The target is a type II toxin-antitoxin system RelE/ParE family toxin from Dyadobacter.

Target sequence: MSYEIKWTPLAKDNYSETVSYIYDTWGEVSAEKFTDDLEASLKNRERFHFLGKPYALLPSVRELVLGKHQSLFYTVFENSVLILNLIDSRRKV

Starting nanobody, numbered sequentially along the chain: QVQLQESGGGLVQAGGSLRLSCAVSGSIFSDALLGWYRQAPGKQREFVASIYGEEYRQYRDSVKGRFTISRDNAKNTVYLQMNSLKPEDTAVYYCNAFYFSRGSRGSLRPYWGQGTQVTVSS

Structure prediction before any mutation:
């Protein structure tokens, strides 16, 4: 079986909401850059496996920082990566 | 509030079996990464197994083929079936749940039960 990237329903919803927020706040170019950067990170398995750090309180979970304001939380299964959530700290307001 | 309660620990001879149970708050059960960790005296807590949904299971290498994680959605309960137990499996076993609230910086801390002791005699 090929290695697959899977998303929880929560992660899909938060991704869509994050893209929409970026679009509304900073426009289409910024939203496209965000989605392009994320897609490139997901295609780069070396970066994905080496740059995501173990979450200190639950080492089976890894955190990949995406720029200044977002983190991708995920866990690795034998044949897939499950994206648990995408968090945007700027959304305090 | 989130509550996790383990049961099923005890004393067993090497080669024996035990099944641990963890009752999980219904509000988070379907949406959490659920799992088991263990800690022996003087050692760091270590990962044992995790489950998400019906399809995604992960195991520590030293327990693969001996331990099985499963869930019962009707009872909001996660299980750890432990077969072919060895003295090195002796530890307090902790149930754990990890999830985020939608759209916020919700809790970044996993939730833990109180633990259940498993002792494997040689």
């Amino acid at each position: 079986m090929s290695y697959e990237i899977k998303w929880t329903p929560l992660a899909k919803d938060n991704y869509s909401e994050t893209v929409s927020y970026i679009y509304d706040t900073w426009g289409e170019v910024s939203a496209e850059k965000f989605t392009d950067d994320l897609e490139a990170s997901l295609k780069n398995r070396e970066r994905f496996h080496f740059l995501g750090k173990p979450y200190a309180l639950l080492p089976s979970v890894r955190e990949l920082v995406l720029g200044k304001h977002q983190s991708l939380f995920y866990t690795v299964f034998e044949n897939s990566v499950l994206i648990l959530n995408l968090i945007d700290s700027r959304r305090k307001v | 509030q989130v509550q996790l309660q383990e049961s099923g620990g005890g004393l067993v001879q090497a080669g024996g079996s035990l099944r641990l149970s963890c009752a999980v708050s219904g509000s988070i059960f379907s949406d959490a990464l659920l799992g088991w960790y263990r800690q022996a005296p003087g050692k760091q807590r270590e990962f044992v197994a995790s489950i998400y949904g019906e399809e995604y299971r992960q195991y520590r290498d030293s327990v693969k083929g001996r331990f099985t994680i499963s869930r019962d959605n009707a009872k909001n309960t996660v299980y750890l079936q432990m077969n072919s137990l060895k003295p090195e499996d002796t530890a307090v076993y902790y149930c754990n749940a990890f999830y985020f609230s939608r759209g916020s910086r919700g809790s970044l801390r996993p939730y833990w039960g109180q633990g259940t002791q498993v002792t494997v005699s040689s």

Every structure and binding outcome described here is a computational prediction, not a measurement.

What happens with R109K/P110G, in CDR3 of the nanobody? R109 grazes the target's Y55, and P110 rests on its L58. Binding is predicted to stay about the same, so the starting design remains the current lead. Neither new residue holds a contact, but the binder's S104 gains a hydrogen bond to target R91, perhaps offsetting the loss.

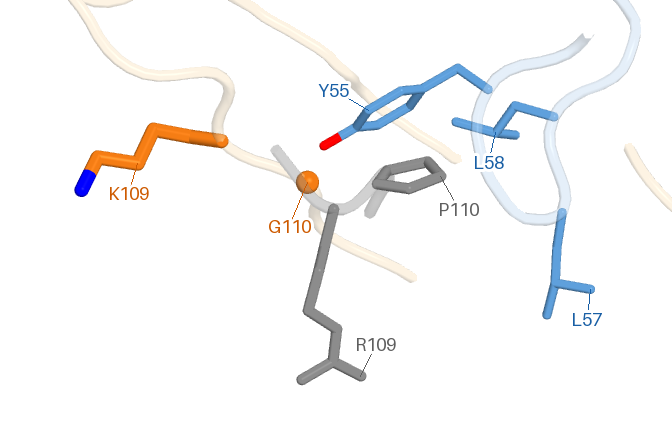
R109K/P110G beside target Y55, L57 and L58, with old side chains gray, new ones orange and target residues blue. In every panel, a dashed line is a polar contact in that particular model; the text goes by what most predictions agree on, which may be fewer bonds.

How does Q58V/S104L/R109M fare? The binder's Q58 hydrogen-bonds to the backbone of target V76 and packs against F77, while S104 and R109 brush target I87 and Y55, respectively. This set is predicted to weaken binding. No reliable pose emerges; valine cannot make glutamine's side-chain hydrogen bond, but the cause remains open.

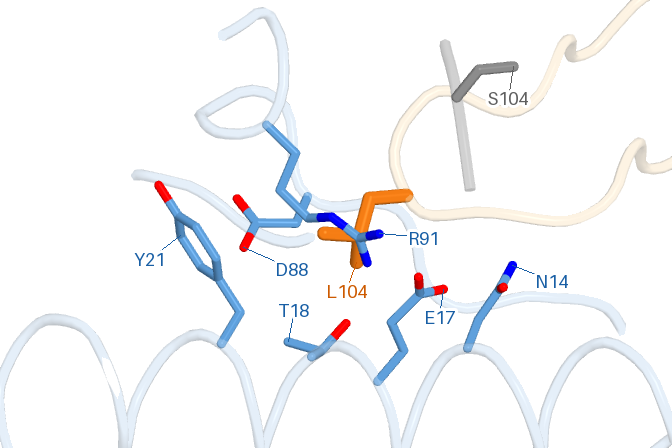
S104L laid onto the earlier pose, near target N14, E17, Y21 and R91.

What about Y52D/Y56F/N96I? In CDR2, Y52 lies against target T8 and L82, and Y56 against target K6 and F77; N96 skims target L58. Predicted binding weakens sharply. The binder cannot be placed with confidence, possibly because a short, charged aspartate replaces a ring covering a partly nonpolar surface.

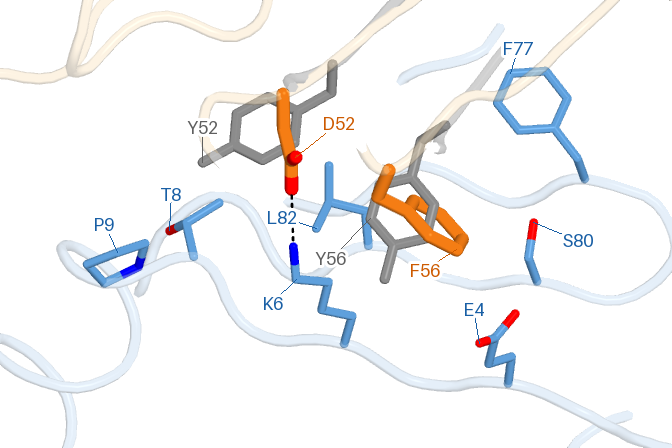
Y52D/Y56F near target K6, T8, F77 and L82.

Where does S104P/P110D take us, changing the serine that brushes target I87 and the proline on target L58? It is predicted to strengthen binding and becomes the current lead. D110 still meets target L58, P104 has no stable contact, and the binder's R105 now reaches target V93. Proline may stiffen the loop usefully, though neither mutation is tested alone.

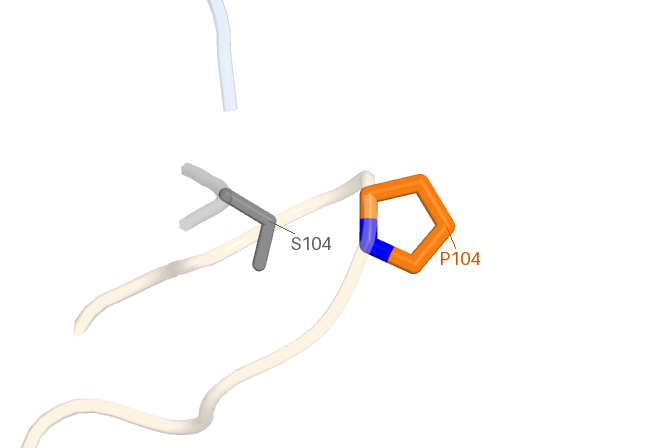
S104P, with the old binder laid onto the new pose and no target residue close enough to draw.

And if we add Y56L/S101T/D110I? Y56 now lies on target K6, F77 and L82, S101 has no lasting contact, and D110 sits on target L58. Stronger binding is predicted, and all three carry forward. L56 keeps the tyrosine's partners, T101 grazes target L10, and I110 packs against target Y55. Aliphatic side chains plausibly suit these largely nonpolar patches, but the credit is shared.

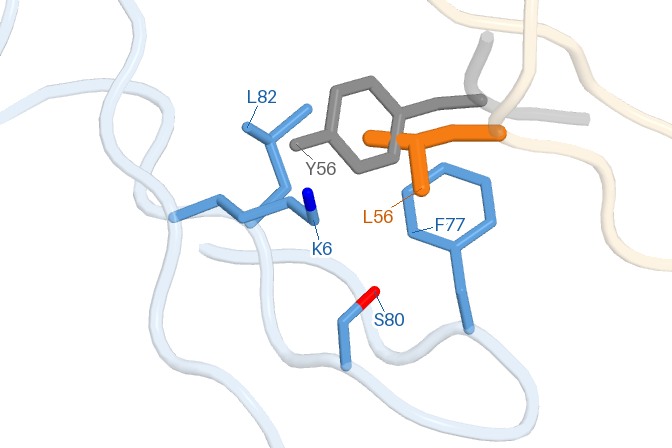
Y56L beside target K6, F77, S80 and L82.

What follows from L33S/Y52V/L108I? L33 in CDR1 contacts target T75 and L84, Y52 target T8 and L82, and L108 target Y55 and F73. The round is predicted to weaken binding. S33 only skims target L84, V52 loses target T8, and I108 loses target F73. Reduced packing, including that of binder Y37 on target L58, seems to outweigh a new backbone hydrogen bond between binder P104 and target D88.

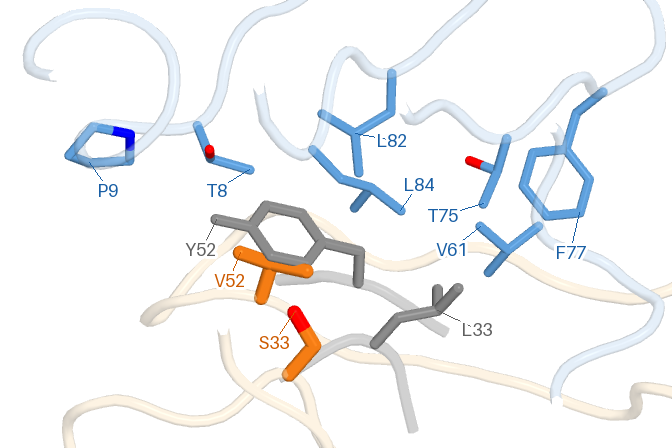
L33S/Y52V near target T8, T75, L82 and L84.

How about L56V/F98H, where L56 covers target K6, F77 and L82, and F98 nestles among target L58, V61 and L84? Binding is predicted to weaken greatly. V56 no longer reaches target L82, and H98 hydrogen-bonds to target S60 but keeps only V61 of the three. The binder's F47 and L108 lose packing too. New contacts farther along CDR3 apparently cannot replace the hydrophobic ones.

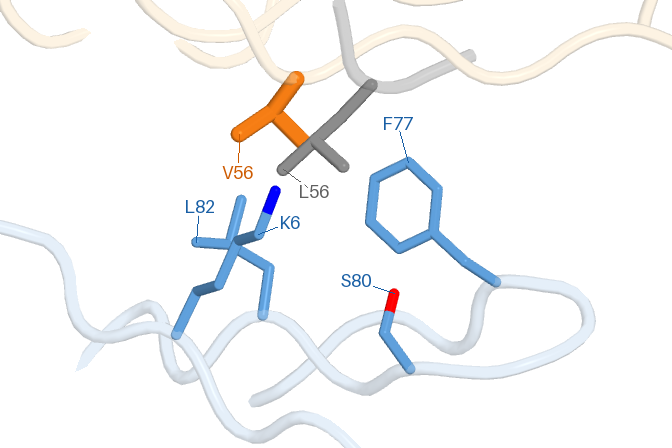
L56V beside target K6, F77 and L82.

What does R57M/N96I/F100L do? R57 brushes target F77, N96 rests on target L58, and F100 spans target L10, F73, L84, N85 and I87. The prediction is much weaker binding. M57 and I96 keep their partners, but L100 retains only target L10 and N85. Although binder L108 picks up target I87, losing the broad ring is the likeliest cause.

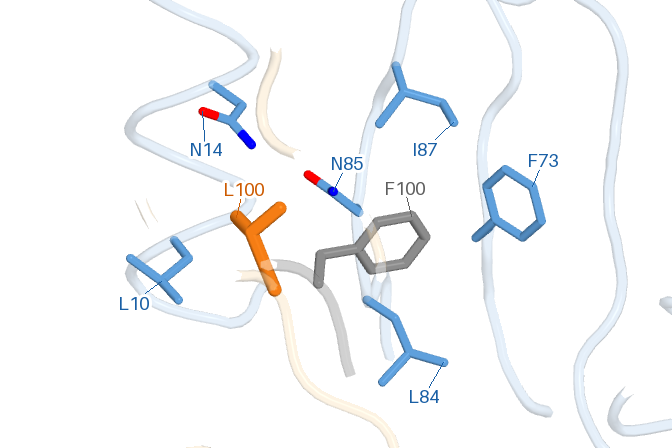
F100L among target L10, F73, L84, N85 and I87.

Next, what of Q58L/F98V/L108Q? Q58 leans on target F77, F98 on target L58, V61 and L84, and L108 on target Y55 and F73. These mutations are predicted to weaken binding. The binder's new L58 stays on target F77, but V98 merely grazes target V61 and Q108 holds nothing. Two nonpolar patches are left poorly covered, which probably explains the loss.

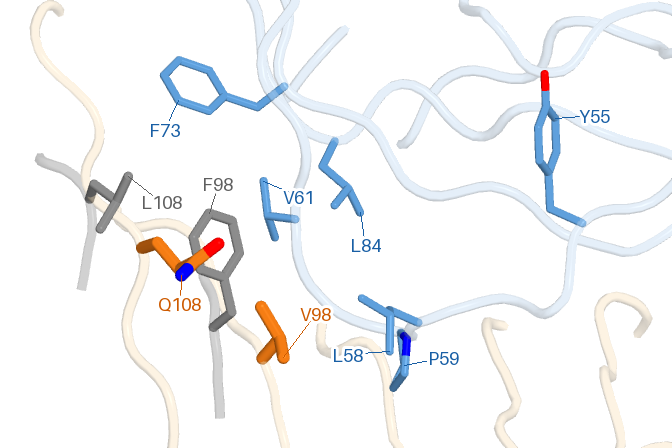
F98V/L108Q near target Y55, L58, V61 and F73.

What would L33G/S50Y/F98D bring? L33 meets target T75 and L84, S50 skims target F77, and F98 fills the patch around target V61. A large drop in binding is predicted. With no dependable pose we can only infer, but burying aspartate among hydrophobic residues should be costly.

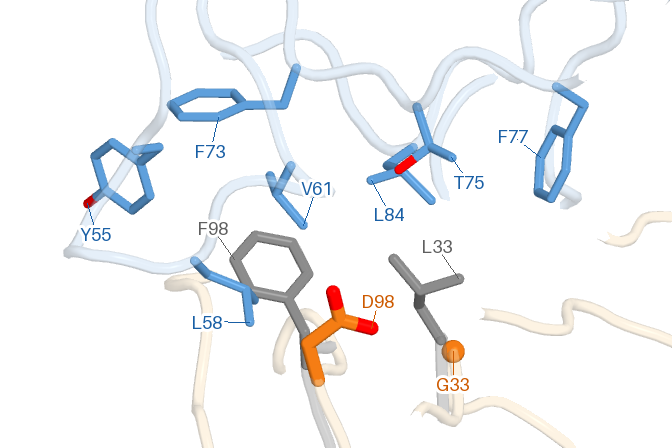
L33G/F98D near target L58, V61, T75 and L84.

Does L56F/F98W/G103I, which enlarges three side chains, change things? L56 and F98 occupy the patches around target F77 and V61, and G103 brushes target N14 and E17. It is predicted to weaken binding greatly. F56 loses target L82, W98 trades target L84 for Y55, and I103 finds no steady partner. The binder's F100 and L108 also shed contacts, suggesting that the bulk disturbs the fit.

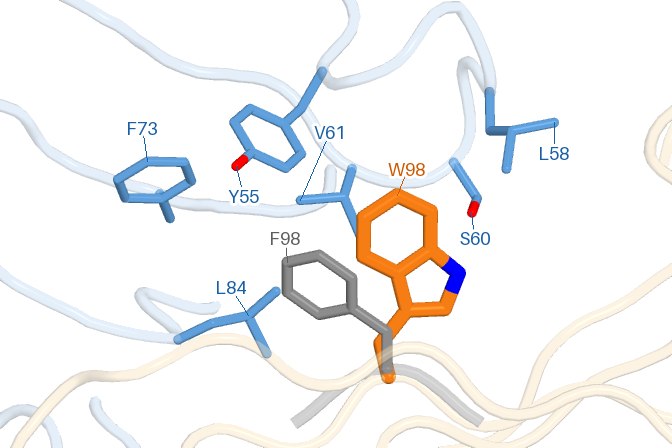
F98W among target Y55, L58, V61 and L84.

How does L56Y/Q58E/L108F compare? L56 touches target K6, F77 and L82, Q58 target F77, and L108 target Y55 and F73. Predicted binding weakens. The restored Y56 swaps target L82 for S80, E58 stays on target F77, and F108 swaps target F73 for A56. Binder L33 and F100 lose packing as well, so the rings may sit less snugly than the leucines.

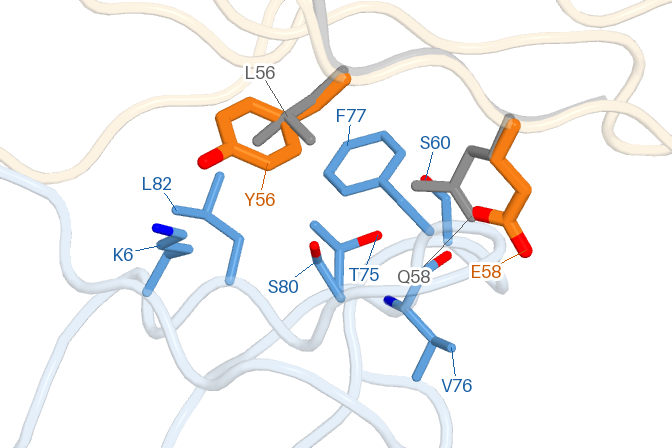
L56Y/Q58E near target K6, F77, S80 and L82.

What if that substitution at 108 comes as R57I/S107T/L108F? R57 and S107 lightly touch target F77 and R91, respectively, and L108 bridges target Y55 and F73. This too is predicted to weaken binding. The light contacts persist, while F108 again misses target F73, hinting that a rigid ring fits poorly here.

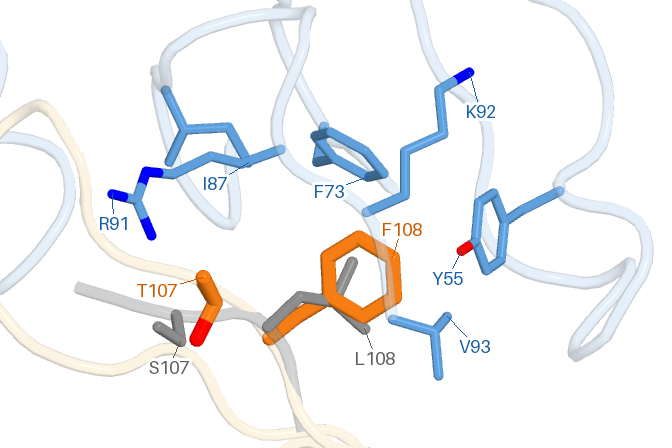
S107T/L108F near target Y55, F73 and R91.

What comes of L33D/F98R/F100W, changing three residues that all pack against target L84 and its surroundings? Binding is predicted to be far weaker. No convincing complex forms, plausibly because two charges and a larger ring are forced onto a hydrophobic surface.

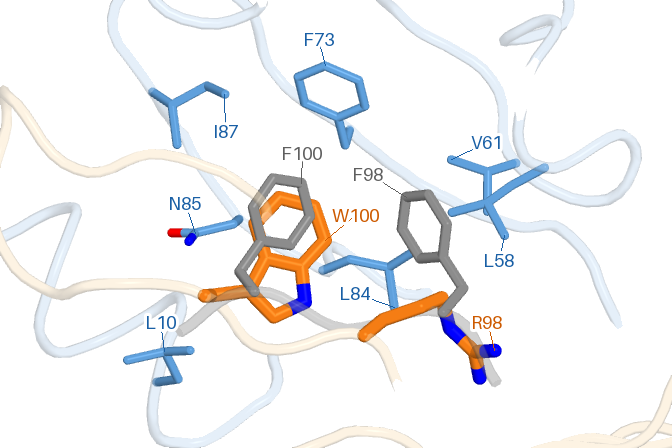
F98R/F100W near target L10, L58, V61, F73 and L84.

And L56P/F100Y, with L56 on target K6, F77 and L82, and F100 spread between target L10 and I87? The pair is predicted to weaken binding severely. The pose is uncertain: proline may distort CDR2, or the added hydroxyl may lack room, and this round cannot separate the two.

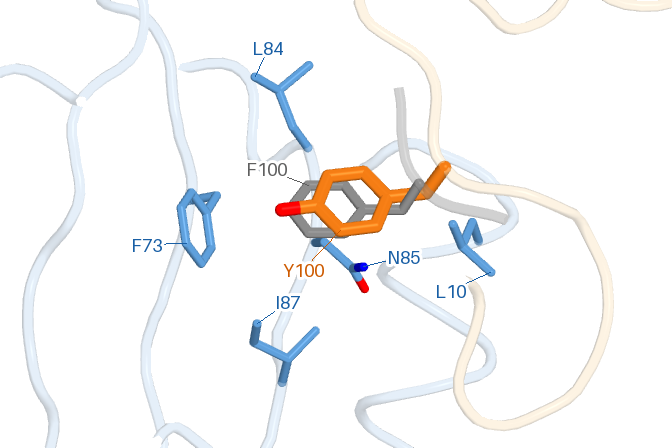
F100Y among target L10, F73, L84, N85 and I87.

What does Q58L/S107G/L108R give? Q58 rests on target F77, S107 grazes target R91, and L108 lies on target Y55 and F73. It is predicted to strengthen binding and becomes the current lead. Binder L58 keeps target F77, G107 makes no stable contact, and R108 keeps both rings, perhaps through its long stem and a cation–π interaction. Binder P104 gains target V93, yet L33 loses its packing and F100 loses target I87, so contacts do not fully explain the gain.

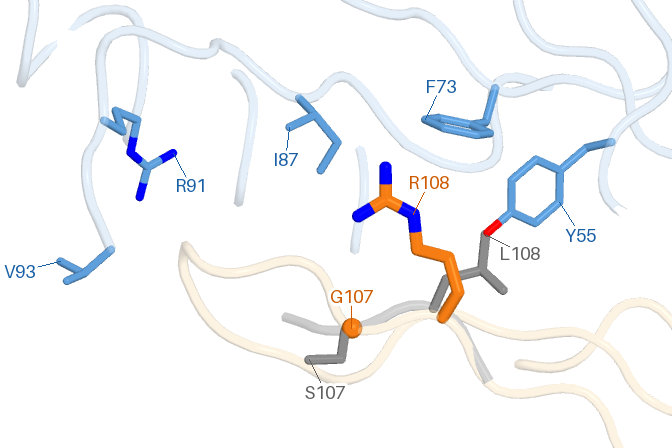
S107G/L108R near target Y55, F73 and R91.

This design is the best overall, carrying Y56L/Q58L/S101T/S104P/S107G/L108R/P110I. It is predicted to bind far more strongly than the start, with moderate confidence in its interface.

Final sequence: QVQLQESGGGLVQAGGSLRLSCAVSGSIFSDALLGWYRQAPGKQREFVASIYGEELRLYRDSVKGRFTISRDNAKNTVYLQMNSLKPEDTAVYYCNAFYFTRGPRGGRRIYWGQGTQVTVSS

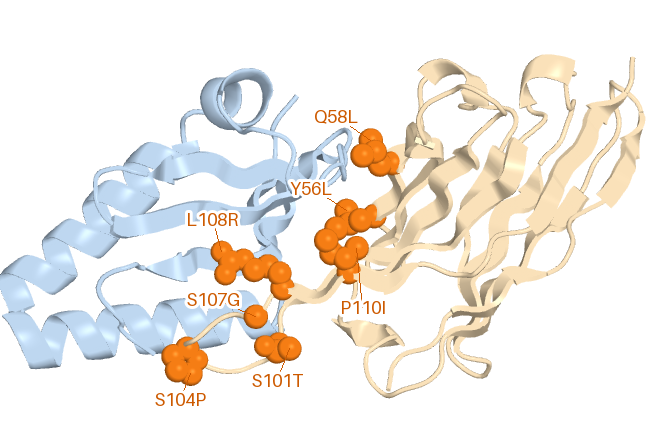
The final complex, with the target pale blue, the binder pale orange and side chains that differ from the start as orange spheres.

So what does this target want? The predictions favor phenylalanine at binder positions 98 and 100, the first against target Y55, L58, V61 and L84, the second against target L10, F73, L84 and N85. Every round replacing either fares worse, though always alongside other mutations. In CDR2 they favor Y52 on target T8 and L82, and leucines at 56 and 58 around target F77. At 108, leucine or arginine spans target Y55 and F73, whereas isoleucine, glutamine and phenylalanine do not.

Around this core, the binder's Y37, I110 and W112 enclose target L58, and Y37 and F47 meet target S60. Binder K64 and R102 form salt bridges with target E78 and D13. The predictions argue against resizing either central ring, putting charge at 33, 52 or 98, or shortening the side chains at 52 and 56 until they lose their partners.